Minibinder design against a diatom nucleoside diphosphate kinase

Target, nucleoside diphosphate kinase from Bacillariophyta: MERTYIMIKPDGVQRGLIGEIIKRFEQKGYKLLAMKLVSPGQSHMETHYEDLAGKKFFPGLISYMTSGPVCAMVWEGANVVKEGRKMLGATMPSESACGTIRGDFCIEVGRNVCHGSDAVESAEKEIAHWFPEGVNAWESCEKDWVYEG

Starting binder: GMQEMLDIMREMIQELRRRGDYRNARLIQRFLRRAERLAERWRREGDMAYYREAEELYMLAMRVFANAV

In silico complex, binder last:
């Protein structure tokens, strides 16, 4: 089944929003396959963004992304890449609908608390990079109550 | 410096456009236009408050960019 990478950024961790974000994905009916609170090192983030190495923004990007702990997560379910990003809301909180994470909890664009993969291919790359140990496959007892078939 | 911050924001915009992320590219373009006006005032008047405000716009641009890539 389709998987996505969701990250709670340093501001989301500082604001104590980890539990709320997990709750929303679980209530939607998505399965949590992996989760960790981690302080990524410079080389880890350089690999994450390796296709951007050499750009003028690259050192600043790495510095920002290593500035505090993040919560990395893997979620599974139908259309979870696209639906996950809908649940997070627009990058600009003022344009995010009520009921989305950014619409409900964010005011300014520089504090938009979270990240979600933009495509299935990028999600699988991000999952492999952040969870080289693998994820936890499991069968939900609620599957037939969430899906028709 | 000021010129380096402005150049970095331009490169962020180019990268977002290459990815087809026109919404975030337009957002950073708005930050860039404001920072350019502050750079002009800083050069003319010398008040470091304008420089610091341009730095804040650069930091905002970096956060938007990091979320998009």
């Amino acid at each position: 089944m389709e998987r996505t990478y969701i990250m709670i950024k340093p501001d989301g961790v500082q604001r104590g929003l980890i539990g709320e974000i997990i709750k929303r994905f679980e209530q939607k009916g998505y399965k949590l396959l992996a989760m960790k609170l981690v302080s990524p090192g410079q080389s880890h983030m350089e690999t994450h963004y390796e296709d951007l190495a050499g750009k003028k923004f690259f050192p600043g990007l790495i510095s920002y992304m290593t500035s505090g702990p993040v919560c990395a997560m893997v979620w599974e379910g139908a259309n979870v890449v696209k639906e996950g990003r809908k649940m997070l809301g627009a990058t600009m909180p003022s344009e995010s609908a009520c009921g989305t994470i950014r619409g409900d909890f964010c005011i300014e664009v520089g504090r938009n608390v979270c990240h979600g993969s933009d495509a299935v291919e990028s999600a699988e790359k991000e999952i492999a990079h952040w969870f080289p140990e693998g994820v936890n496959a499991w069968e939900s007892c609620e599957k037939d109550w969430v899906y028709e078939g | 410096g000021m010129q380096e911050m402005l150049d970095i924001m331009r490169e962020m915009i180019q990268e977002l456009r290459r990815r087809g992320d026109y919404r975030n590219a337009r957002l950073i373009q708005r930050f860039l236009r404001r920072a350019e006006r502050l750079a002009e005032r800083w050069r003319r008047e010398g008040d470091m408050a304008y420089y610091r405000e341009a730095e804040e716009l650069y930091m905002l641009a970096m956060r938007v960019f990091a979320n998009a890539v």

All structures and binding effects here are computed rather than measured, and the predictions may be mistaken.

1. The binder changes I8->D/R23->F/V69->I underperform in silico, so the starting binder remains the parent sequence. In the parent, binder I8 rests against target K56 and F57, binder R23 forms a salt bridge with target E95, and binder V69 sits among target Y49, L52 and L61. The candidate cannot be placed reliably on the target. A charge beside F57 and the loss of an ion pair are possible costs.

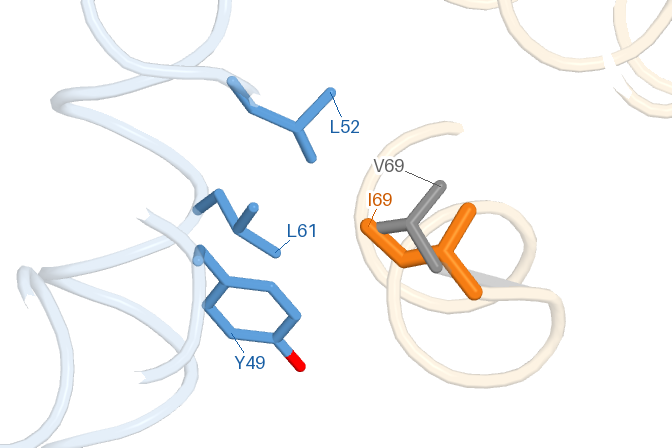
Binder V69->I beside target Y49, L52 and L61, with the old side chain gray, the new one orange and target residues blue. Each close-up shows one of several predicted models, with close polar atoms joined by dashes; the text follows the consensus of the predictions, so the two can differ.

2. With A49->E/A66->M, the modelled interface deteriorates. Both positions lie in binder helix 3, where A49 makes no lasting target contact and A66 lies against target Y64. Methionine may crowd that spot in this orientation, but the candidate's placement is uncertain and the two effects cannot be separated.

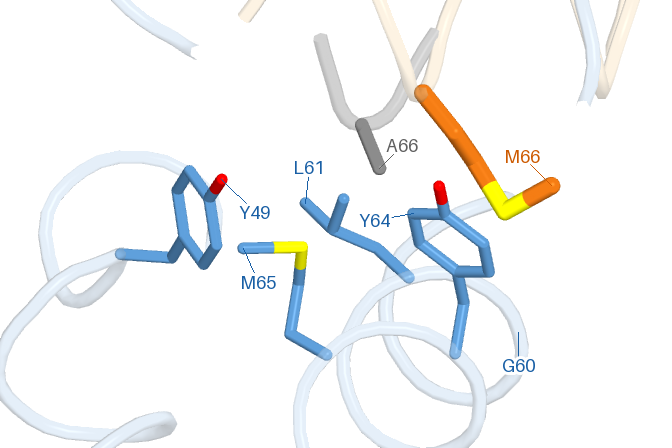
Binder A66->M among target G60, L61 and Y64.

3. R18->A/L27->R/R30->M is predicted to bind worse. Binder R18 sits near the like charge of target K55, binder L27 covers target M92 and V109, and binder R30 only grazes M92. No dependable complex emerges. A charged arginine on that nonpolar patch may cost more than relief of the repulsion gains.

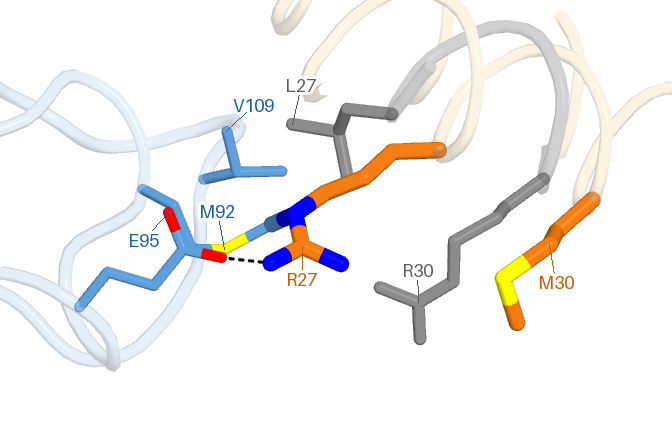
Binder L27->R/R30->M near target M92, E95 and V109.

4. E4->L/D7->A/E11->L underperforms in silico. Of these helix 1 residues, E11 is the most engaged, lying along target K55, K56 and F57 and hydrogen bonding to the K56 backbone. Binder D7 brushes target K56, and binder E4 has no stable contact. The candidate has no clear binding orientation, perhaps because removing three acids weakens attraction to the target's lysines.

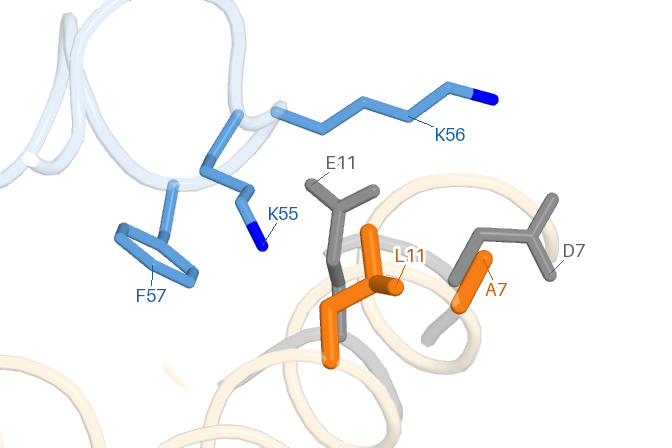
Binder D7->A/E11->L beside target K55, K56 and F57.

5. F31->I/R37->E performs about the same in silico and is not kept. Binder F31, in helix 2, touches target V109, and isoleucine gives up that contact. Binder position 37 stays out of the interface with either charge. The phenyl contact therefore seems to contribute little.

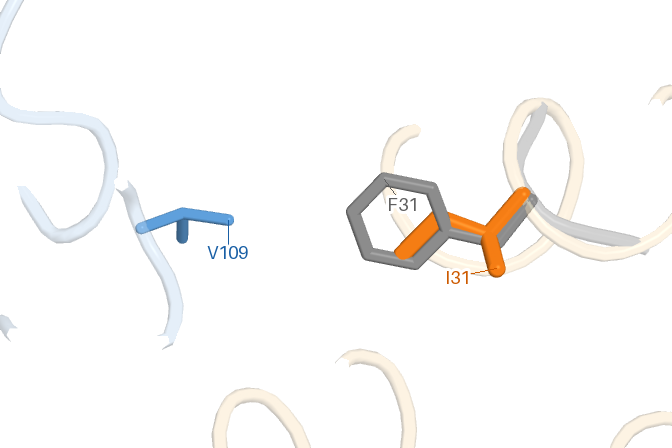
Binder F31->I near target V109.

6. The modelled interface deteriorates with R63->W/V64->W. In helix 3, binder R63 lies against target Y64 and G110 and hydrogen bonds to the G110 backbone, while binder V64 meets target V109. Adjacent tryptophans may be too bulky for this target loop, though there is no trustworthy complex to confirm it.

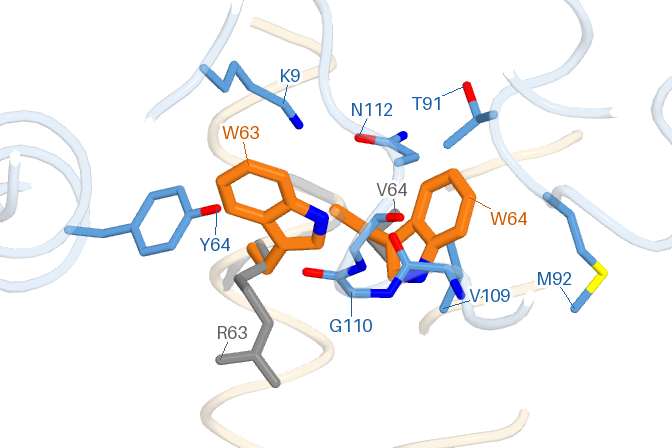
Binder R63->W/V64->W, laid onto the parent's pose, near target Y64, V109 and G110.

7. D7->N/R63->E leaves predicted binding essentially unchanged, and the parent sequence stays. Binder position 7 skims target K56 either way. Binder E63 still touches target Y64 and G110 and turns a repulsion with target R111 into a salt bridge, but it loses the G110 backbone hydrogen bond. Gain and loss may cancel.

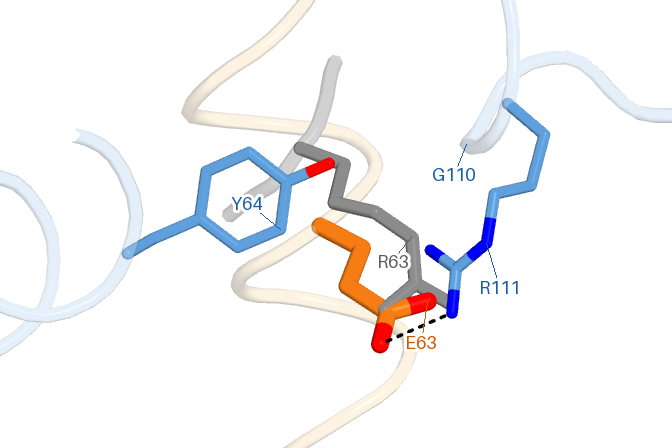
Binder R63->E beside target Y64, G110 and R111.

8. Worse binding is predicted for E11->D/R19->T/R23->F. The changes remove the salt bridges from binder R19 to target D51 and from binder R23 to target E95, and shorten the acid that reaches the target K56 backbone. Losing these polar links together could explain why the candidate finds no settled position.

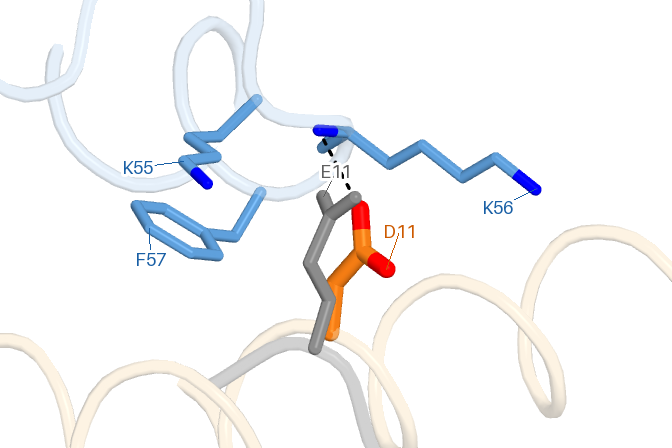
Binder E11->D beside target K55, K56 and F57.

9. E15->D/L27->T underperforms the parent sequence in silico. Binder E15 leans on target L52 and F57, and binder L27 on target M92 and V109. Both replacements are shorter and probably cover less of these hydrophobic surfaces, although their contacts cannot be assigned reliably.

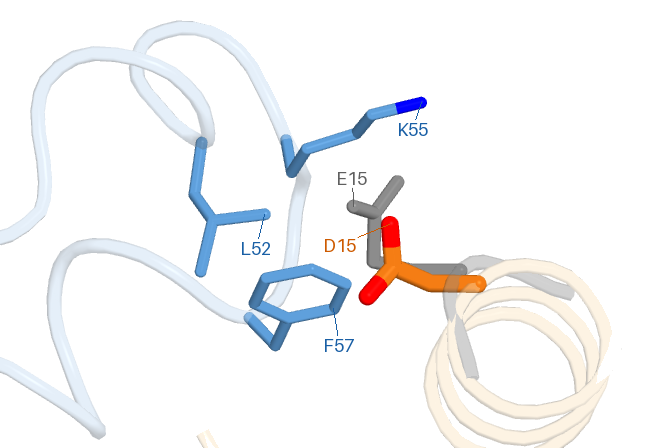
Binder E15->D near target L52, K55 and F57.

10. The modelled interface holds level with F31->I/R37->E/V64->I, and the candidate is set aside. As in candidate 5, binder I31 and E37 make no sustained contact. The additional change, binder I64, touches target V109 just as valine does, so its extra methyl group appears neutral here.

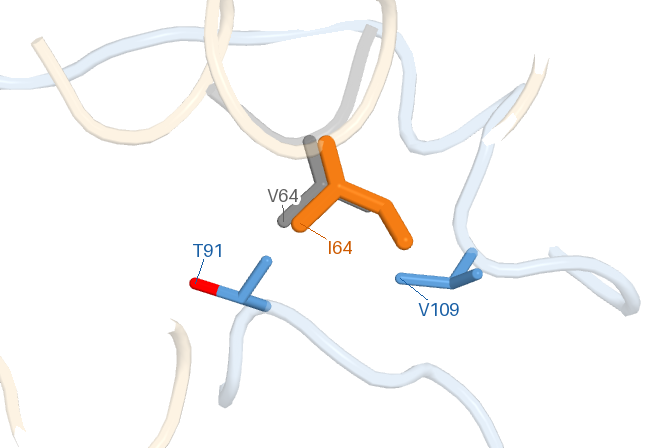
Binder V64->I beside target T91 and V109.

11. E11->Q/R30->L/M62->W is predicted to bind worse. Binder M62, in helix 3, fits against target F57, G60 and L61, where a rigid indole may fit less easily than flexible methionine. The candidate also neutralizes binder E11 beside target K55 and K56 and replaces the peripheral binder R30. Its placement is too uncertain to assign a cause.

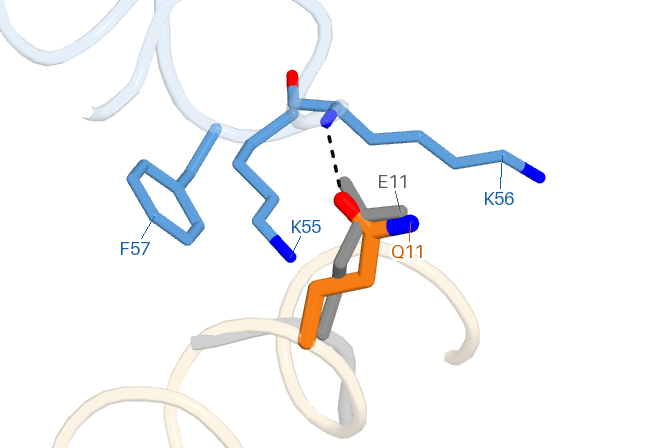
Binder E11->Q beside target K55, K56 and F57.

12. With I8->M/M62->N/R63->Q, the modelled interface deteriorates. Binder I8 and M62 both contact target F57 in the parent, and binder R63 bonds to the target G110 backbone. No convincing complex forms. Short, polar asparagine is plausibly a poor partner for target F57 and L61, but it is not tested alone.

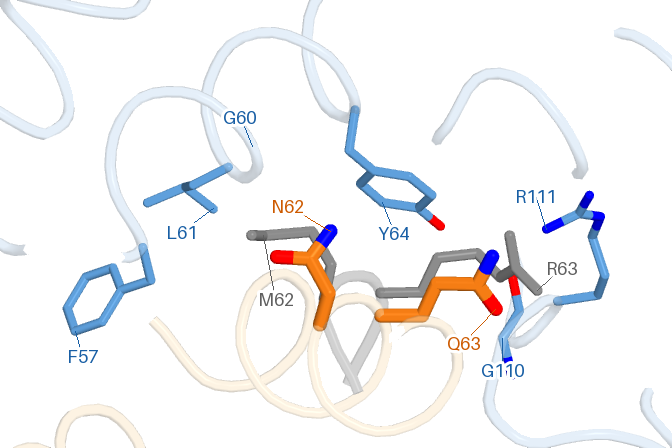
Binder M62->N/R63->Q near target F57, L61, Y64 and G110.

13. E11->W/N24->S/A66->M outperforms in silico and becomes the parent sequence. The binder shifts on the target. Binder W11 rests on target K55, without glutamate's backbone bond to target K56. Binder S24 hydrogen bonds to target T91, which asparagine only touches, and binder M66 reaches target F57 and L61, whereas alanine meets target Y64.

Elsewhere, binder R19 and D21 gain salt bridges to target D118 and R85 respectively, and binder R23 meets target A90. Binder I8 leaves target K56 and F57, and binder E15 leaves target L52. Since A66->M also appears in candidate 2, any benefit from it probably depends on the accompanying changes or the new orientation.

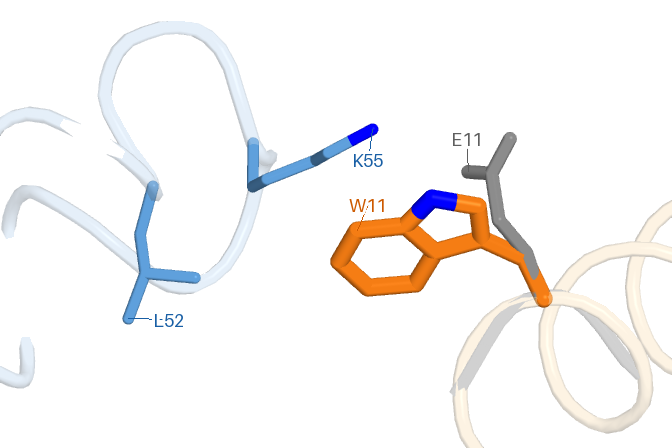
Binder E11->W near target L52 and K55, with the old binder laid onto the new pose.

14. R19->K/R23->M/F31->L underperforms the new parent in silico. Binder K19 hardly reaches target D118, with which arginine forms a salt bridge. Binder M23 keeps the contact with target A90, and binder L31 loses a marginal one with target M92. The lost salt bridge is the likeliest cause, suggesting that arginine's reach matters as well as its charge.

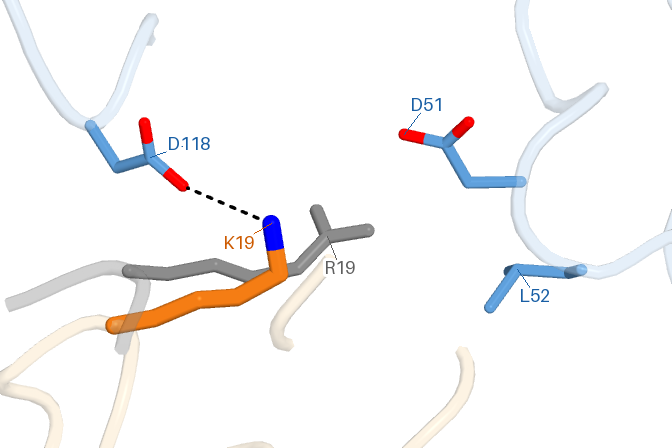
Binder R19->K near target D51, L52 and D118.

15. The modelled interface improves with E4->G/L27->Y, and both changes are carried forward. Binder position 4 has no consistent contact before or after. Binder Y27 lies on target M92 and E95, as leucine does, and a ring with a polar tip may better suit this mixed surface. Binder R63 gains contact with target G110, and the binder V69 backbone bonds to target H115, while binder N67 loses its bond to the target V109 backbone.

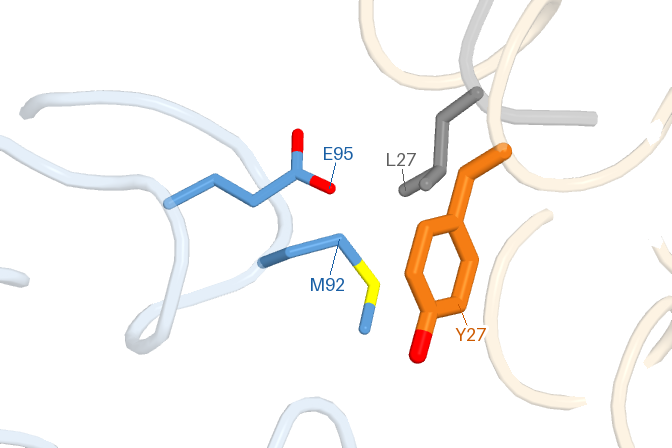
Binder L27->Y beside target M92 and E95.

16. R23->L/V64->I is predicted to bind better and becomes the parent sequence. Binder L23 stays against target E95 but loses arginine's bond to that backbone and its contact with target A90. Binder I64 keeps target M92 and releases target V109. The binder V69 backbone gains a hydrogen bond to target Y49, while binder S24 loses its bond to target T91. These contacts, mostly losses, do not readily explain the gain.

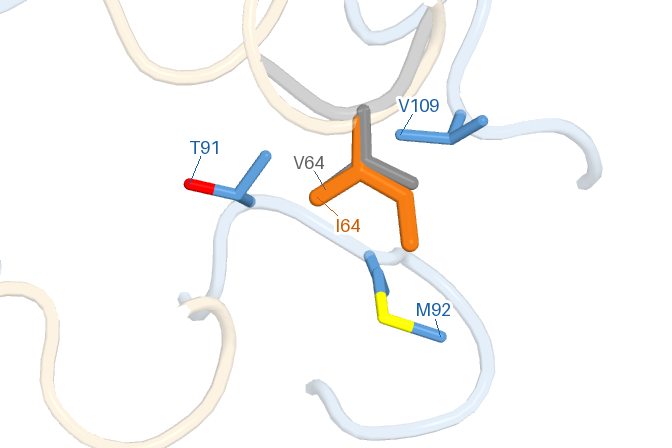
Binder V64->I near target T91, M92 and V109.

17. G4->E/Y58->T/F65->M outperforms in silico and is adopted. Binder position 4 returns to glutamate, still outside the interface, and binder T58 drops tyrosine's faint contact with target K56. Binder M65 touches target F57 but, unlike phenylalanine, not target L52. Binder M62 and M66 gain contacts with target K56 and G60 respectively, so the slimmer side chains may let helix 3 settle more snugly.

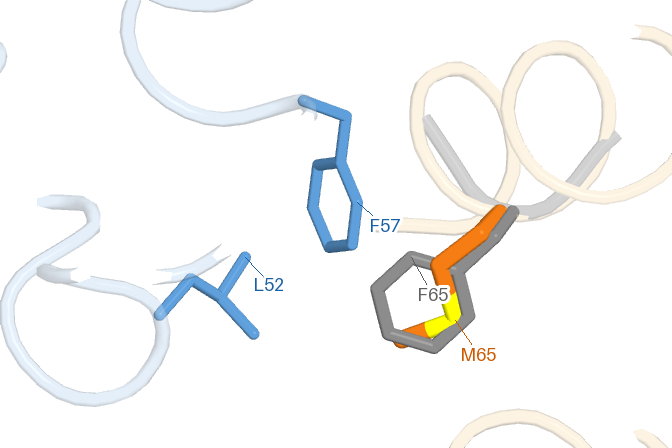
Binder F65->M beside target L52 and F57.

18. Y27->F/V69->K is predicted to bind far worse and is discarded. Binder F27 still lies on target M92 and E95 but lacks the hydroxyl that bonds to E95 in the parent. Binder K69 abandons valine's seat on target Y49 and L52 and its backbone bonds to target Y49 and H115. It instead lies against H115, pairs with target E126 and bonds through its backbone to target R102.

Binder W11, M62 and R63 also lose contact with target F57, K56 and V109 respectively, and binder E15 approaches the like charge of target D51. The new polar links, including one from the binder A68 backbone to target R85, apparently cannot compensate. Neither change is tested alone.

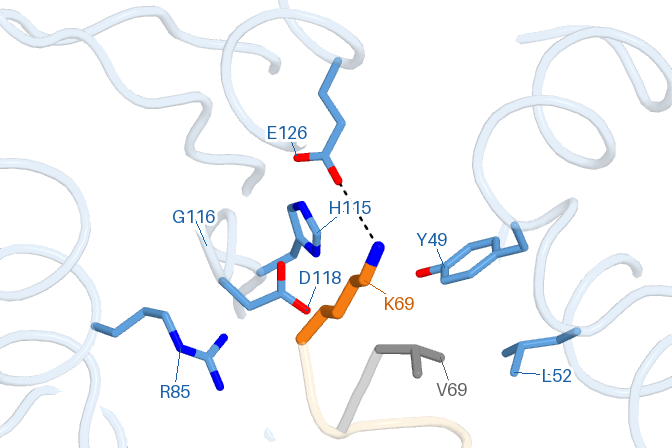
Binder V69->K among target Y49, L52, H115 and E126.

The best design is candidate 17, which has a confidently modelled interface and is predicted to bind far better than the start: GMQEMLDIMRWMIQELRRRGDYLSARYIQRFLRRAERLAERWRREGDMAYYREAEELTMLAMRIMMNAV

It carries E11->W/R23->L/N24->S/L27->Y/Y58->T/V64->I/F65->M/A66->M.

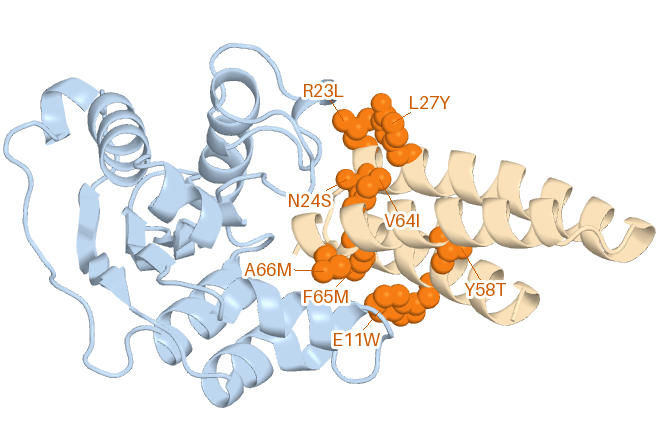
The final complex, with the target pale blue, the binder pale orange and side chains that differ from the start as orange spheres.

The predictions favor a binder that surrounds target F57 with hydrophobic side chains: flexible methionines at binder 62, 65 and 66, and tryptophan at 11. They also favor a compact nonpolar residue at binder 69, seated on target Y49 and L52 with its backbone bonded to target Y49 and H115. A second patch, target M92 and E95, takes aliphatic residues at binder 23 and 64 and a tyrosine at 27 that both packs and hydrogen bonds. Polar links complete the site, from binder R19 to target D118, binder D21 to target T91, and binder N67 to target K9 and N112.

Because the changes come in groups, preferences at single positions remain inferences. With that limit, the predictions disfavor lysine at binder 19 or 69, arginine, threonine or phenylalanine at 27, asparagine or tryptophan at 62, and paired tryptophans at 63 and 64. They favor preserving hydrophobic contacts and backbone hydrogen bonds over trading them for a new salt bridge.